The target, large ribosomal subunit protein bL21 from Desulfovibrionales: MRYAIVESGGKQYRMEEGLSLKVDRIQAEPGTDVILDKVLMVGGENEAKAGQPYLPEASVACEVLEHGRDKKIIVFRFLRRKDSRKKQGHRQEFTRVKVKSIQA

The starting binder, a nanobody: EVQLVESGGGLVQPGGSLTLSCAASGFTFSSYRMAWYRQAPGKKRELVAGITTRGGTYYMDSVKGRFTISRDNAKNSVYLQMNSLRAEDTAVYYCAAQPPLRVSRGPAEFYWGQGTLVTVSS

This is the structural model for those sequences.
């Protein structure tokens, strides 16, 4: 029904109350509720608000469910443009969150 | 070095009011989202109210309209005005500072205060 577009870790996520999703690592223990404050827009059936760039009064509360780390995938060069040699050893940490409340 | 010091807790009758204060030091206060959590005996710690760096606020449903969170960045302080208190509001209240979401190196931690007891009872 109601949704928010939220920036976290330089990425944008579409969030609805009750949704669980992976976001870039948030520094909080599982079970902790956290507040996401970089809300770009809130939308729904009869509402749409967009910030410039953020809606200053909007917030999204999430529960931290778990943390993890994605595996690095080796990609053969002949299939894609090669990455810089200076980017070796990159790891991506994530946090799974459950969206508890969107308030605008 | 980091300190969050709560004050203002106590015993109050139902329908009464209290103001909680949290004085912060040892970190860049204006860059942190601030929040109040509470924990009643035998229950999970829960987010009560929060305030963003841009002034946005969050309240749990059961306290909306009764509690007001505010911050004063010049005094490195966050406040929780609690009105129309009920027995179910009895808990230890904790001030917390949420780390910036973008951390370039090393973990930044949630900072927690020691807690201040609020008892709502006849």
């Amino acid at each position: 029904m109601r949704y928010a577009i939220v920036e976290s870790g330089g990425k944008q996520y579409r969030m609805e109350e009750g949704l669980s999703l992976k976001v870039d690592r948030i520094q909080a223990e599982p079970g902790t509720d956290v507040i996401l404050d970089k809300v770009l827009m809130v939308g729904g059936e009869n509402e749409a608000k967009a910030g410039q760039p953020y809606l200053p009064e909007a917030s999204v509360a999430c529960e931290v469910l778990e943390h993890g780390r994605d595996k690095k995938i080796i990609v053969f060069r002949f299939l894609r443009r090669k990455d810089s040699r200076k980017k070796q050893g990159h790891r991506q940490e994530f946090t799974r969150v459950k969206v508890k409340s969107i308030q605008a | 070095e980091v300190q969050l010091v709560e004050s203002g807790g106590g015993l109050v009758q139902p329908g009464g009011s209290l103001t909680l204060s949290c004085a912060a030091s040892g970190f860049t206060f204006s860059s942190y989202r601030m929040a109040w959590y509470r924990q009643a005996p035998g229950k999970k710690r829960e987010l009560v109210a929060g305030i963003t760096t841009r002034g946005g606020t969050y309240y749990m449903d059961s306290v909306k309209g009764r509690f007001t969170i505010s911050r004063d960045n010049a005094k490195n302080s966050v406040y929780l005005q609690m009105n129309s208190l009920r027995a179910e509001d009895t808990a230890v209240y904790y001030c917390a500072a949420q780390p910036p979401l973008r951390v370039s190196r090393g973990p930044a931690e949630f900072y927690w205060g020691q807690g201040t007891l609020v008892t709502v009872s006849s």

The site lies across the target's strands and neighbouring loops. Target residues Thr32 to Asp37 form its centre, offering hydrophobic side chains and backbone hydrogen-bond partners, with Gln27, Ala28, the Pro56 to Glu63 stretch and Gln103 around them. The nanobody meets it with its framework and all three binding loops (CDR1 to CDR3).

Numbering is sequential along each chain, not by an antibody scheme. All structures and changes in binding here come from computation, not experiment. Each round mutates the parent sequence, the best design so far.

## Round 1

What happens when the binder takes Gly50 to Arg and Gly56 to Arg in CDR2, plus Leu101 to Asp in CDR3?

Prediction: Computed binding goes down sharply, and the parent sequence stays. Originally, Gly50 grazes target Ile35, Gly56 forms a backbone hydrogen bond with target Pro56, and Leu101 rests against target Leu36. The variant cannot be placed reliably. Arginine may crowd a space that glycine fits, but no mutation can be singled out.

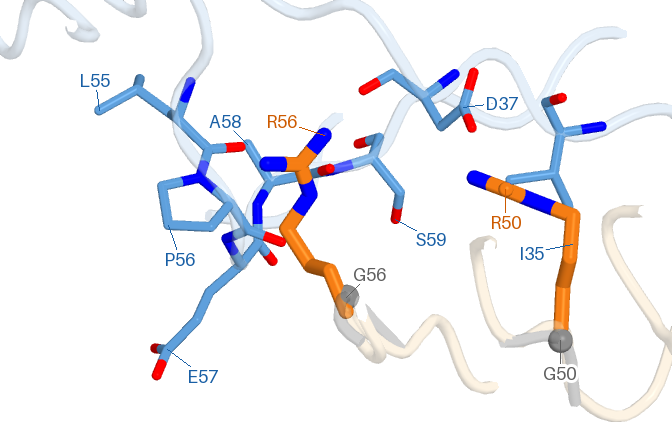
Gly50 to Arg and Gly56 to Arg, overlaid on the parent's pose, with old side chains gray, new ones orange and target residues, including Ile35 and Pro56, blue. Each close-up shows one of several predicted models, with close polar atoms joined by dashes; some don't hold up in repeat predictions, and the text doesn't count them.

## Round 2

How does the binder fare with Gln98 to Ile in CDR3?

Prediction: Computed binding drops steeply, so the mutation is discarded. Gln98 lies against target Val34 and Ile35 and hydrogen-bonds to the Ile35 backbone. With isoleucine, no dependable pose emerges. Its branched, nonpolar side chain cannot form that bond, which probably helps anchor the loop.

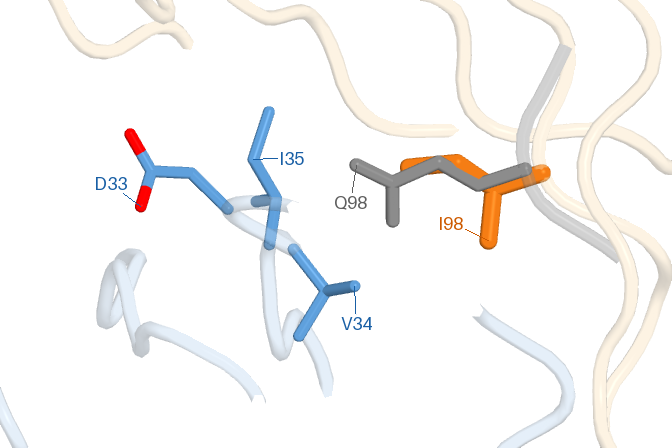
Gln98 to Ile, overlaid on the parent's pose beside target Asp33, Val34 and Ile35.

## Round 3

What follows from Arg33 to Thr in CDR1 together with Leu101 to Tyr?

Prediction: Computed binding goes up, and both mutations enter the parent sequence. Arg33 touches target Asp37 and hydrogen-bonds to the Ile35 backbone, whereas Thr33 simply packs against Ile35. Binder residue 101 shifts from target Leu36 to Ser8 and Gly9. Either new fit could account for the gain.

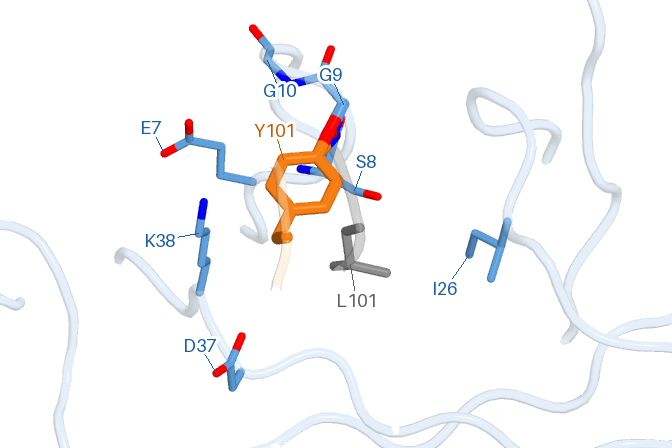
Leu101 to Tyr, with target Ser8, Gly9 and Lys38.

## Round 4

What does Tyr101 to Asp do at the same CDR3 position?

Prediction: It raises computed binding and is carried forward. Like tyrosine, Asp101 touches target Ser8, but it adds a hydrogen bond to the target's Gly9 backbone and a salt bridge with Lys38. A carboxylate seems to suit this polar, positively charged spot. That suggests the arginines were the trouble in round 1, although the parent differed.

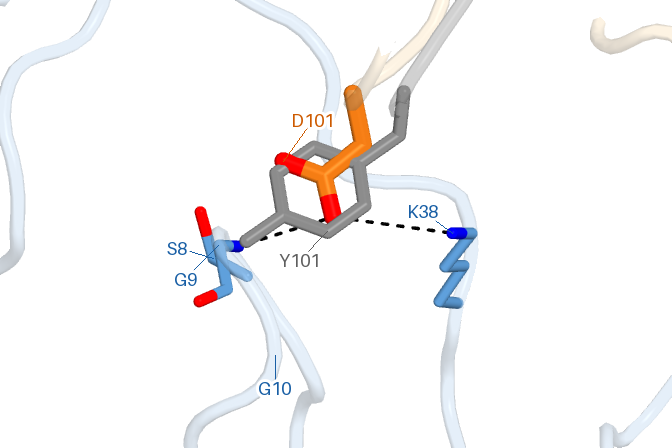
Tyr101 to Asp, with target Ser8, Gly9, Gly10 and Lys38.

## Round 5

What is the effect of Arg54 to Ala in CDR2 with Phe110 to Leu in CDR3?

Prediction: Computed binding goes down, and neither is kept. Ala54 still meets target Pro56 but loses arginine's salt bridge to target Asp37 and its contact with target Tyr54. Leu110 only skims target Ala28, Thr32 and Val34, where phenylalanine packs. Elsewhere, binder Gly56 loses its bond to target Pro56 and Gln98 its contact with target Val34, while Thr33 gains a hydrogen bond to target Asp37. Either shortened side chain could be responsible.

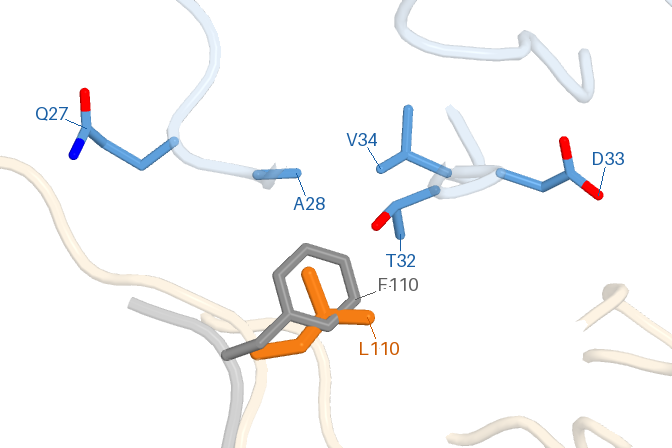
Phe110 to Leu, with target Ala28, Thr32 and Val34.

## Round 6

Where do Thr33 to Asn in CDR1 and Ala108 to Pro in CDR3 lead?

Prediction: The pair lowers computed binding and is dropped. Binder residue 33 trades target Ile35 for Asp37, while Pro108 settles against target Gln27, which alanine hardly reaches. Lost hydrophobic contact or a stiffened CDR3 might outweigh the new packing.

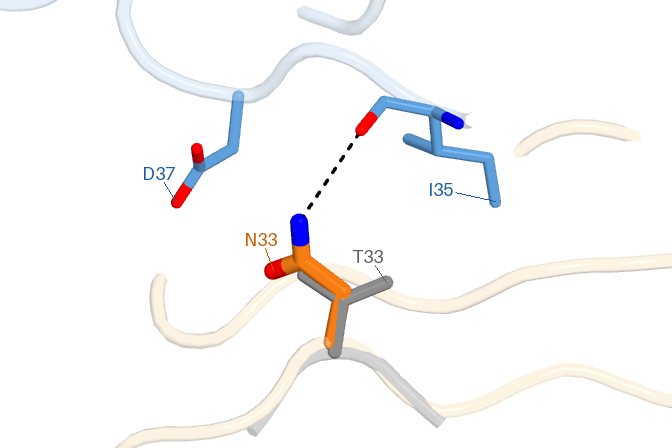
Thr33 to Asn, with target Ile35 and Asp37.

## Round 7

What if Arg54 to Val and Tyr58 to Ser in CDR2 accompany Gln98 to Ile?

Prediction: Computed binding falls far below that of the parent sequence, which stands. No trustworthy pose is found. The mutations remove Arg54's charge beside target Asp37, Tyr58's ring on target Ala61 and Gln103, and Gln98's amide. Round 2 suggests that Ile98 alone could explain the fall.

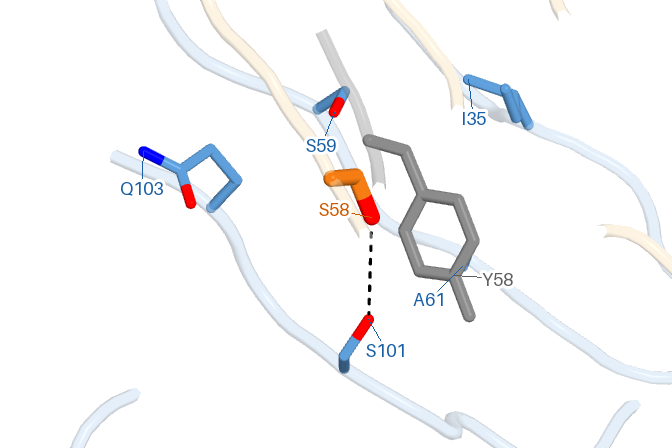
Tyr58 to Ser, with target Ser59, Ala61 and Gln103.

## Round 8

How do Arg54 to Val, Tyr58 to Arg and Tyr59 to Phe, all in CDR2, act together?

Prediction: Computed binding rises, and all three join the parent sequence. Arg58 keeps tyrosine's contacts with target Ala61 and Gln103, reaches Ile35, and hydrogen-bonds to target Ser101 and to Ser59, including its backbone. Val54 retains only target Pro56, Phe59 loses a backbone bond to target Gln103, and binder Gly56 and Thr57 lose their backbone bonds too. The new polar network plausibly outweighs these losses, though Arg58 is not tested alone.

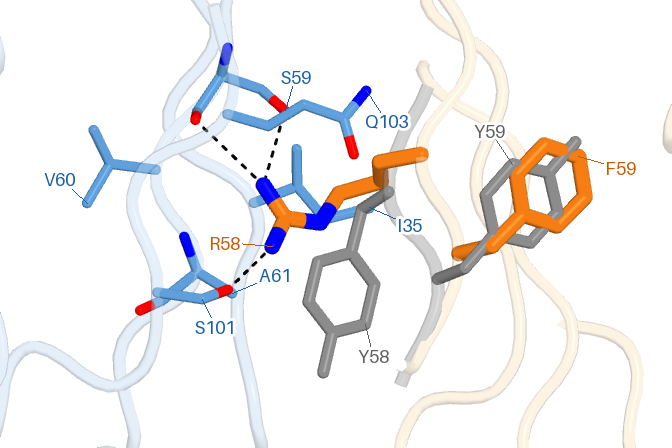
Tyr58 to Arg and Tyr59 to Phe, with target Ile35, Ser59, Ser101 and Gln103.

## Round 9

What does Phe110 to Leu do by itself?

Prediction: Computed binding goes down, so Phe110 stays. Leucine only brushes the target's Ala28, Thr32 and Val34 patch, which the broad aromatic ring apparently covers better. A new hydrogen bond from binder Thr33 to target Asp37 does not compensate.

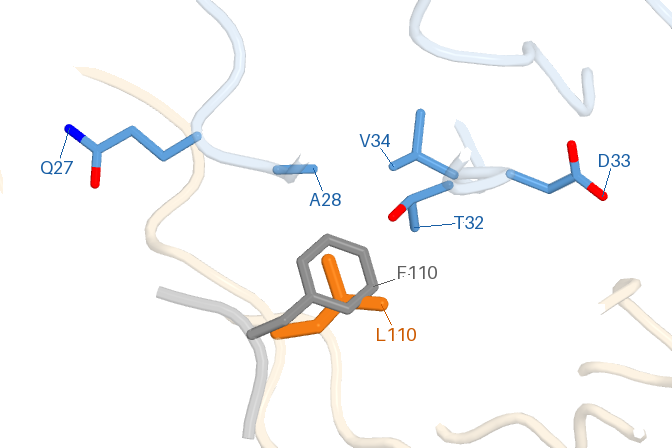
Phe110 to Leu, with target Gln27, Ala28, Thr32 and Val34.

## Round 10

And what about Phe110 to Thr?

Prediction: The drop in computed binding is large, and threonine is rejected. It leaves phenylalanine's patch and merely grazes target Gln27. Binder Thr33 again bonds to target Asp37, but framework Leu47 loses its backbone hydrogen bond to target Asp33. The trend from Phe through Leu to Thr suggests a need for a large hydrophobic surface.

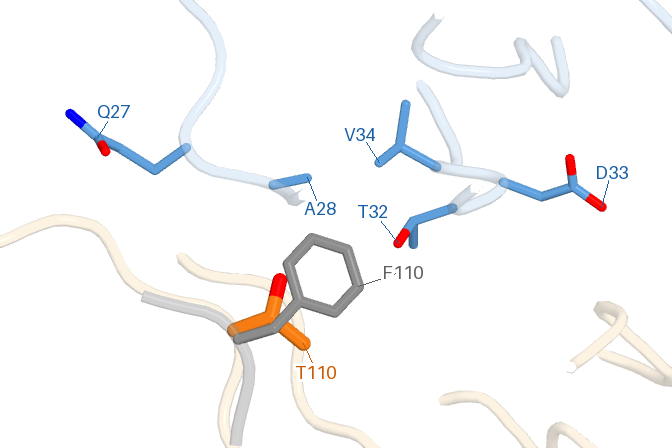
Phe110 to Thr, with target Gln27, Ala28, Thr32 and Val34.

## Round 11

What comes of combining Arg58 to Tyr, Gln98 to Arg and Asp101 to Pro?

Prediction: Computed binding goes down a long way, and none is kept. Tyr58 preserves the packing but not the hydrogen bonds to target Ser59 and Ser101. Pro101 makes no lasting contact, giving up target Ser8, Gly9 and Lys38. Arg98 keeps the bond to the target's Ile35 backbone and pairs with Asp37, but loses glutamine's packing. Elsewhere, binder Thr33, Gly56 and Thr57 gain hydrogen bonds while Leu47 loses its own. The losses at the mutated positions probably dominate, in unknown shares.

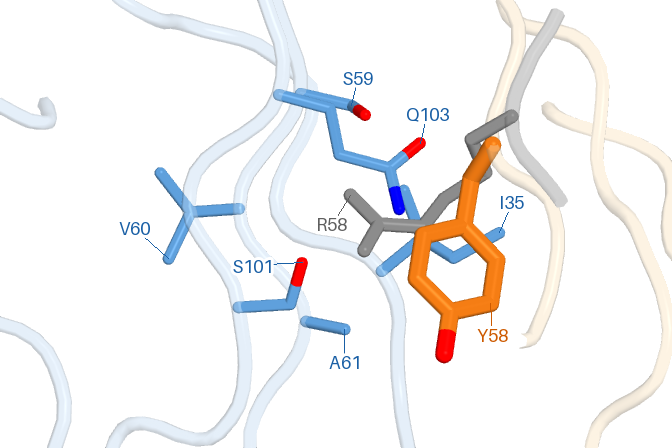
Arg58 to Tyr, with target Ser59, Ala61, Ser101 and Gln103.

## Round 12

How does the binder respond to Gly56 to Trp in CDR2?

Prediction: Computed binding is about level, and the parent sequence remains. Tryptophan lies against target Pro56 and Glu57, which glycine scarcely meets. However, binder Thr33 comes away from target Ile35 and Val54 from target Pro56, so gains and losses may cancel.

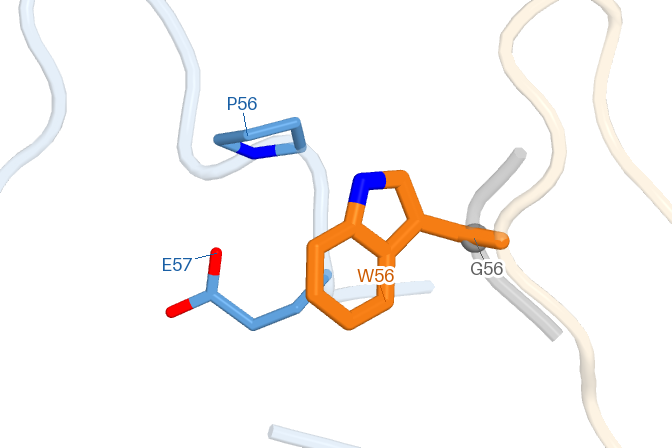
Gly56 to Trp, with target Pro56 and Glu57.

## Round 13

What results from Thr52 to Tyr with Arg58 to Val, both in CDR2?

Prediction: Computed binding falls sharply, and the pair is set aside. The variant has no reliable placement. Tyrosine may be too bulky where Thr52 meets target Asp37, and valine cannot supply Arg58's hydrogen bonds to target Ser59 and Ser101. Either could matter.

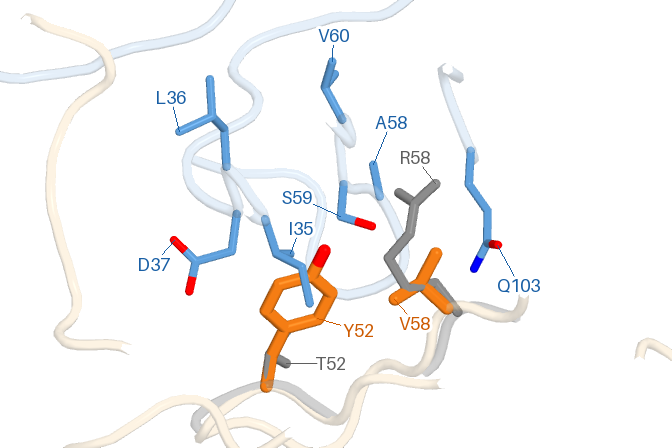
Thr52 to Tyr and Arg58 to Val, overlaid on the parent's pose near target Ile35, Asp37 and Ser59.

## Round 14

What happens with Thr57 to Tyr in CDR2?

Prediction: Computed binding hardly moves, and Thr57 stays. Threonine sits at the fringe of target Glu57 and Gln103, while Tyr57 makes a backbone hydrogen bond to Gln103. The ring finds no steady packing, which may explain the indifference.

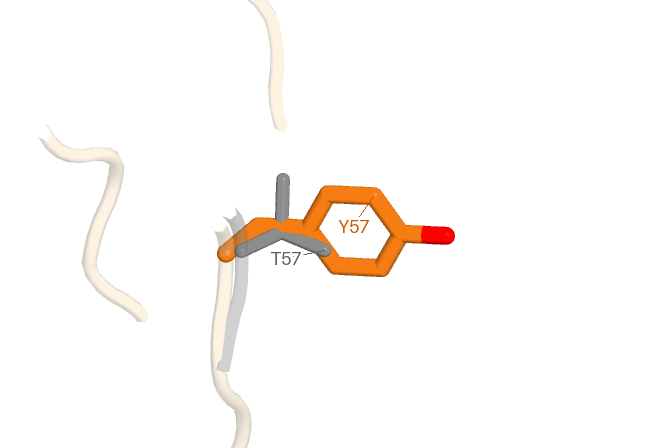
Thr57 to Tyr, with no target residue near enough to draw.

## Round 15

How does Arg58 to His compare with the parent sequence?

Prediction: Computed binding is essentially unchanged, so Arg58 is retained. Histidine also hydrogen-bonds to target Ser59 and Ser101 and rests on Ala61 and Gln103. It gives up target Ile35 and the Ser59 backbone bond but adds contact with Val60. Reaching the serines appears to matter more than carrying a full positive charge.

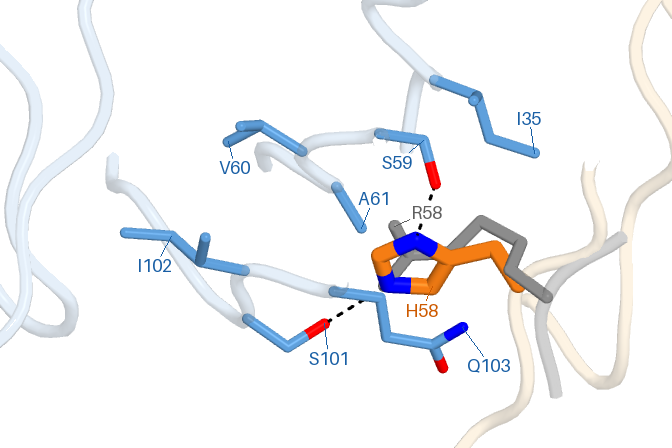
Arg58 to His, with target Ser59, Val60, Ala61 and Ser101.

## Round 16

What do Gly56 to Pro, Arg58 to Gln and Ala108 to Val do together?

Prediction: They send computed binding steeply down and are not kept. Gln58 reproduces arginine's contacts, and Val108, like alanine, only grazes target Gln27. The binder's new proline packs against target Pro56 and Glu57, while Val54 loses target Pro56. These contacts do not explain so large a fall, though proline might strain a turn that glycine allows.

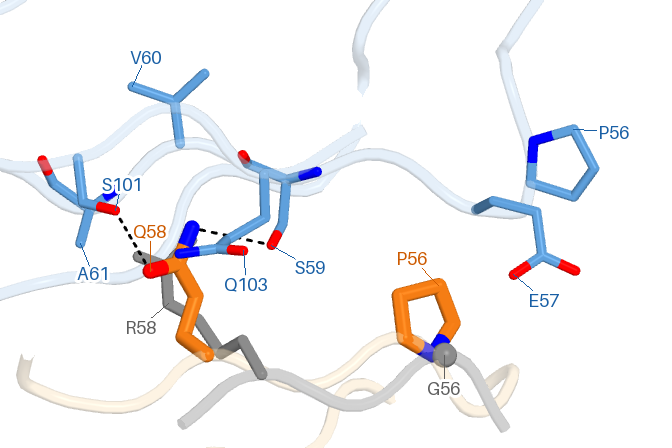
Gly56 to Pro and Arg58 to Gln, with target Pro56, Glu57, Ser59 and Ser101.

## What the predictions favor

The best design comes from round 8, with a confidently modelled interface and computed binding far above the start. It carries Arg33 to Thr, Arg54 to Val, Tyr58 to Arg, Tyr59 to Phe and Leu101 to Asp.

Its sequence: EVQLVESGGGLVQPGGSLTLSCAASGFTFSSYTMAWYRQAPGKKRELVAGITTVGGTRFMDSVKGRFTISRDNAKNSVYLQMNSLRAEDTAVYYCAAQPPDRVSRGPAEFYWGQGTLVTVSS

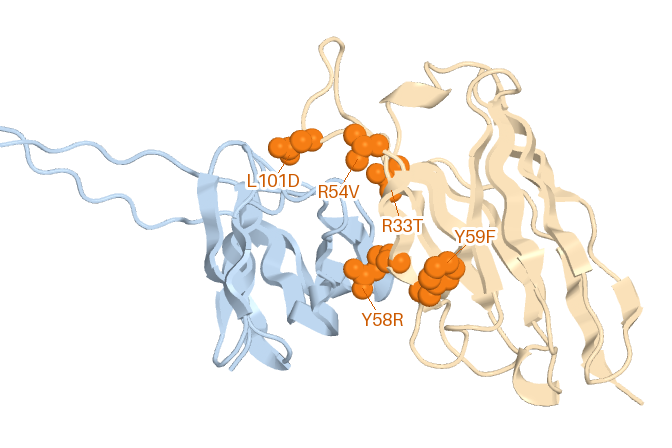
The final complex, with the target pale blue, the binder pale orange and side chains that differ from the start as orange spheres.

The predictions favor a binder that grips the target's central strand and makes polar contacts around it. The clearest preferences are in CDR3: Gln98 bonding to the target's Ile35 backbone, aromatic Phe110 covering target Ala28, Thr32 and Val34, and acidic Asp101 beside target Gly9 and Lys38. At binder position 58, they favor Arg or His reaching target Ser59 and Ser101, though those bonds alone guarantee nothing. Binder Thr33, Thr52 and Val54 add packing. Framework Tyr37, Leu47 and Trp112 line the central strand and Lys44 pairs with target Glu63, all untested by mutation.

The predictions argue against shrinking Phe110 or placing isoleucine at 98, and extra bulk at binder position 56 or 57 brings no gain. Large residues at 50 or 52 and prolines at 56, 101 or 108 also look unfavorable, but that evidence comes only from combined mutations.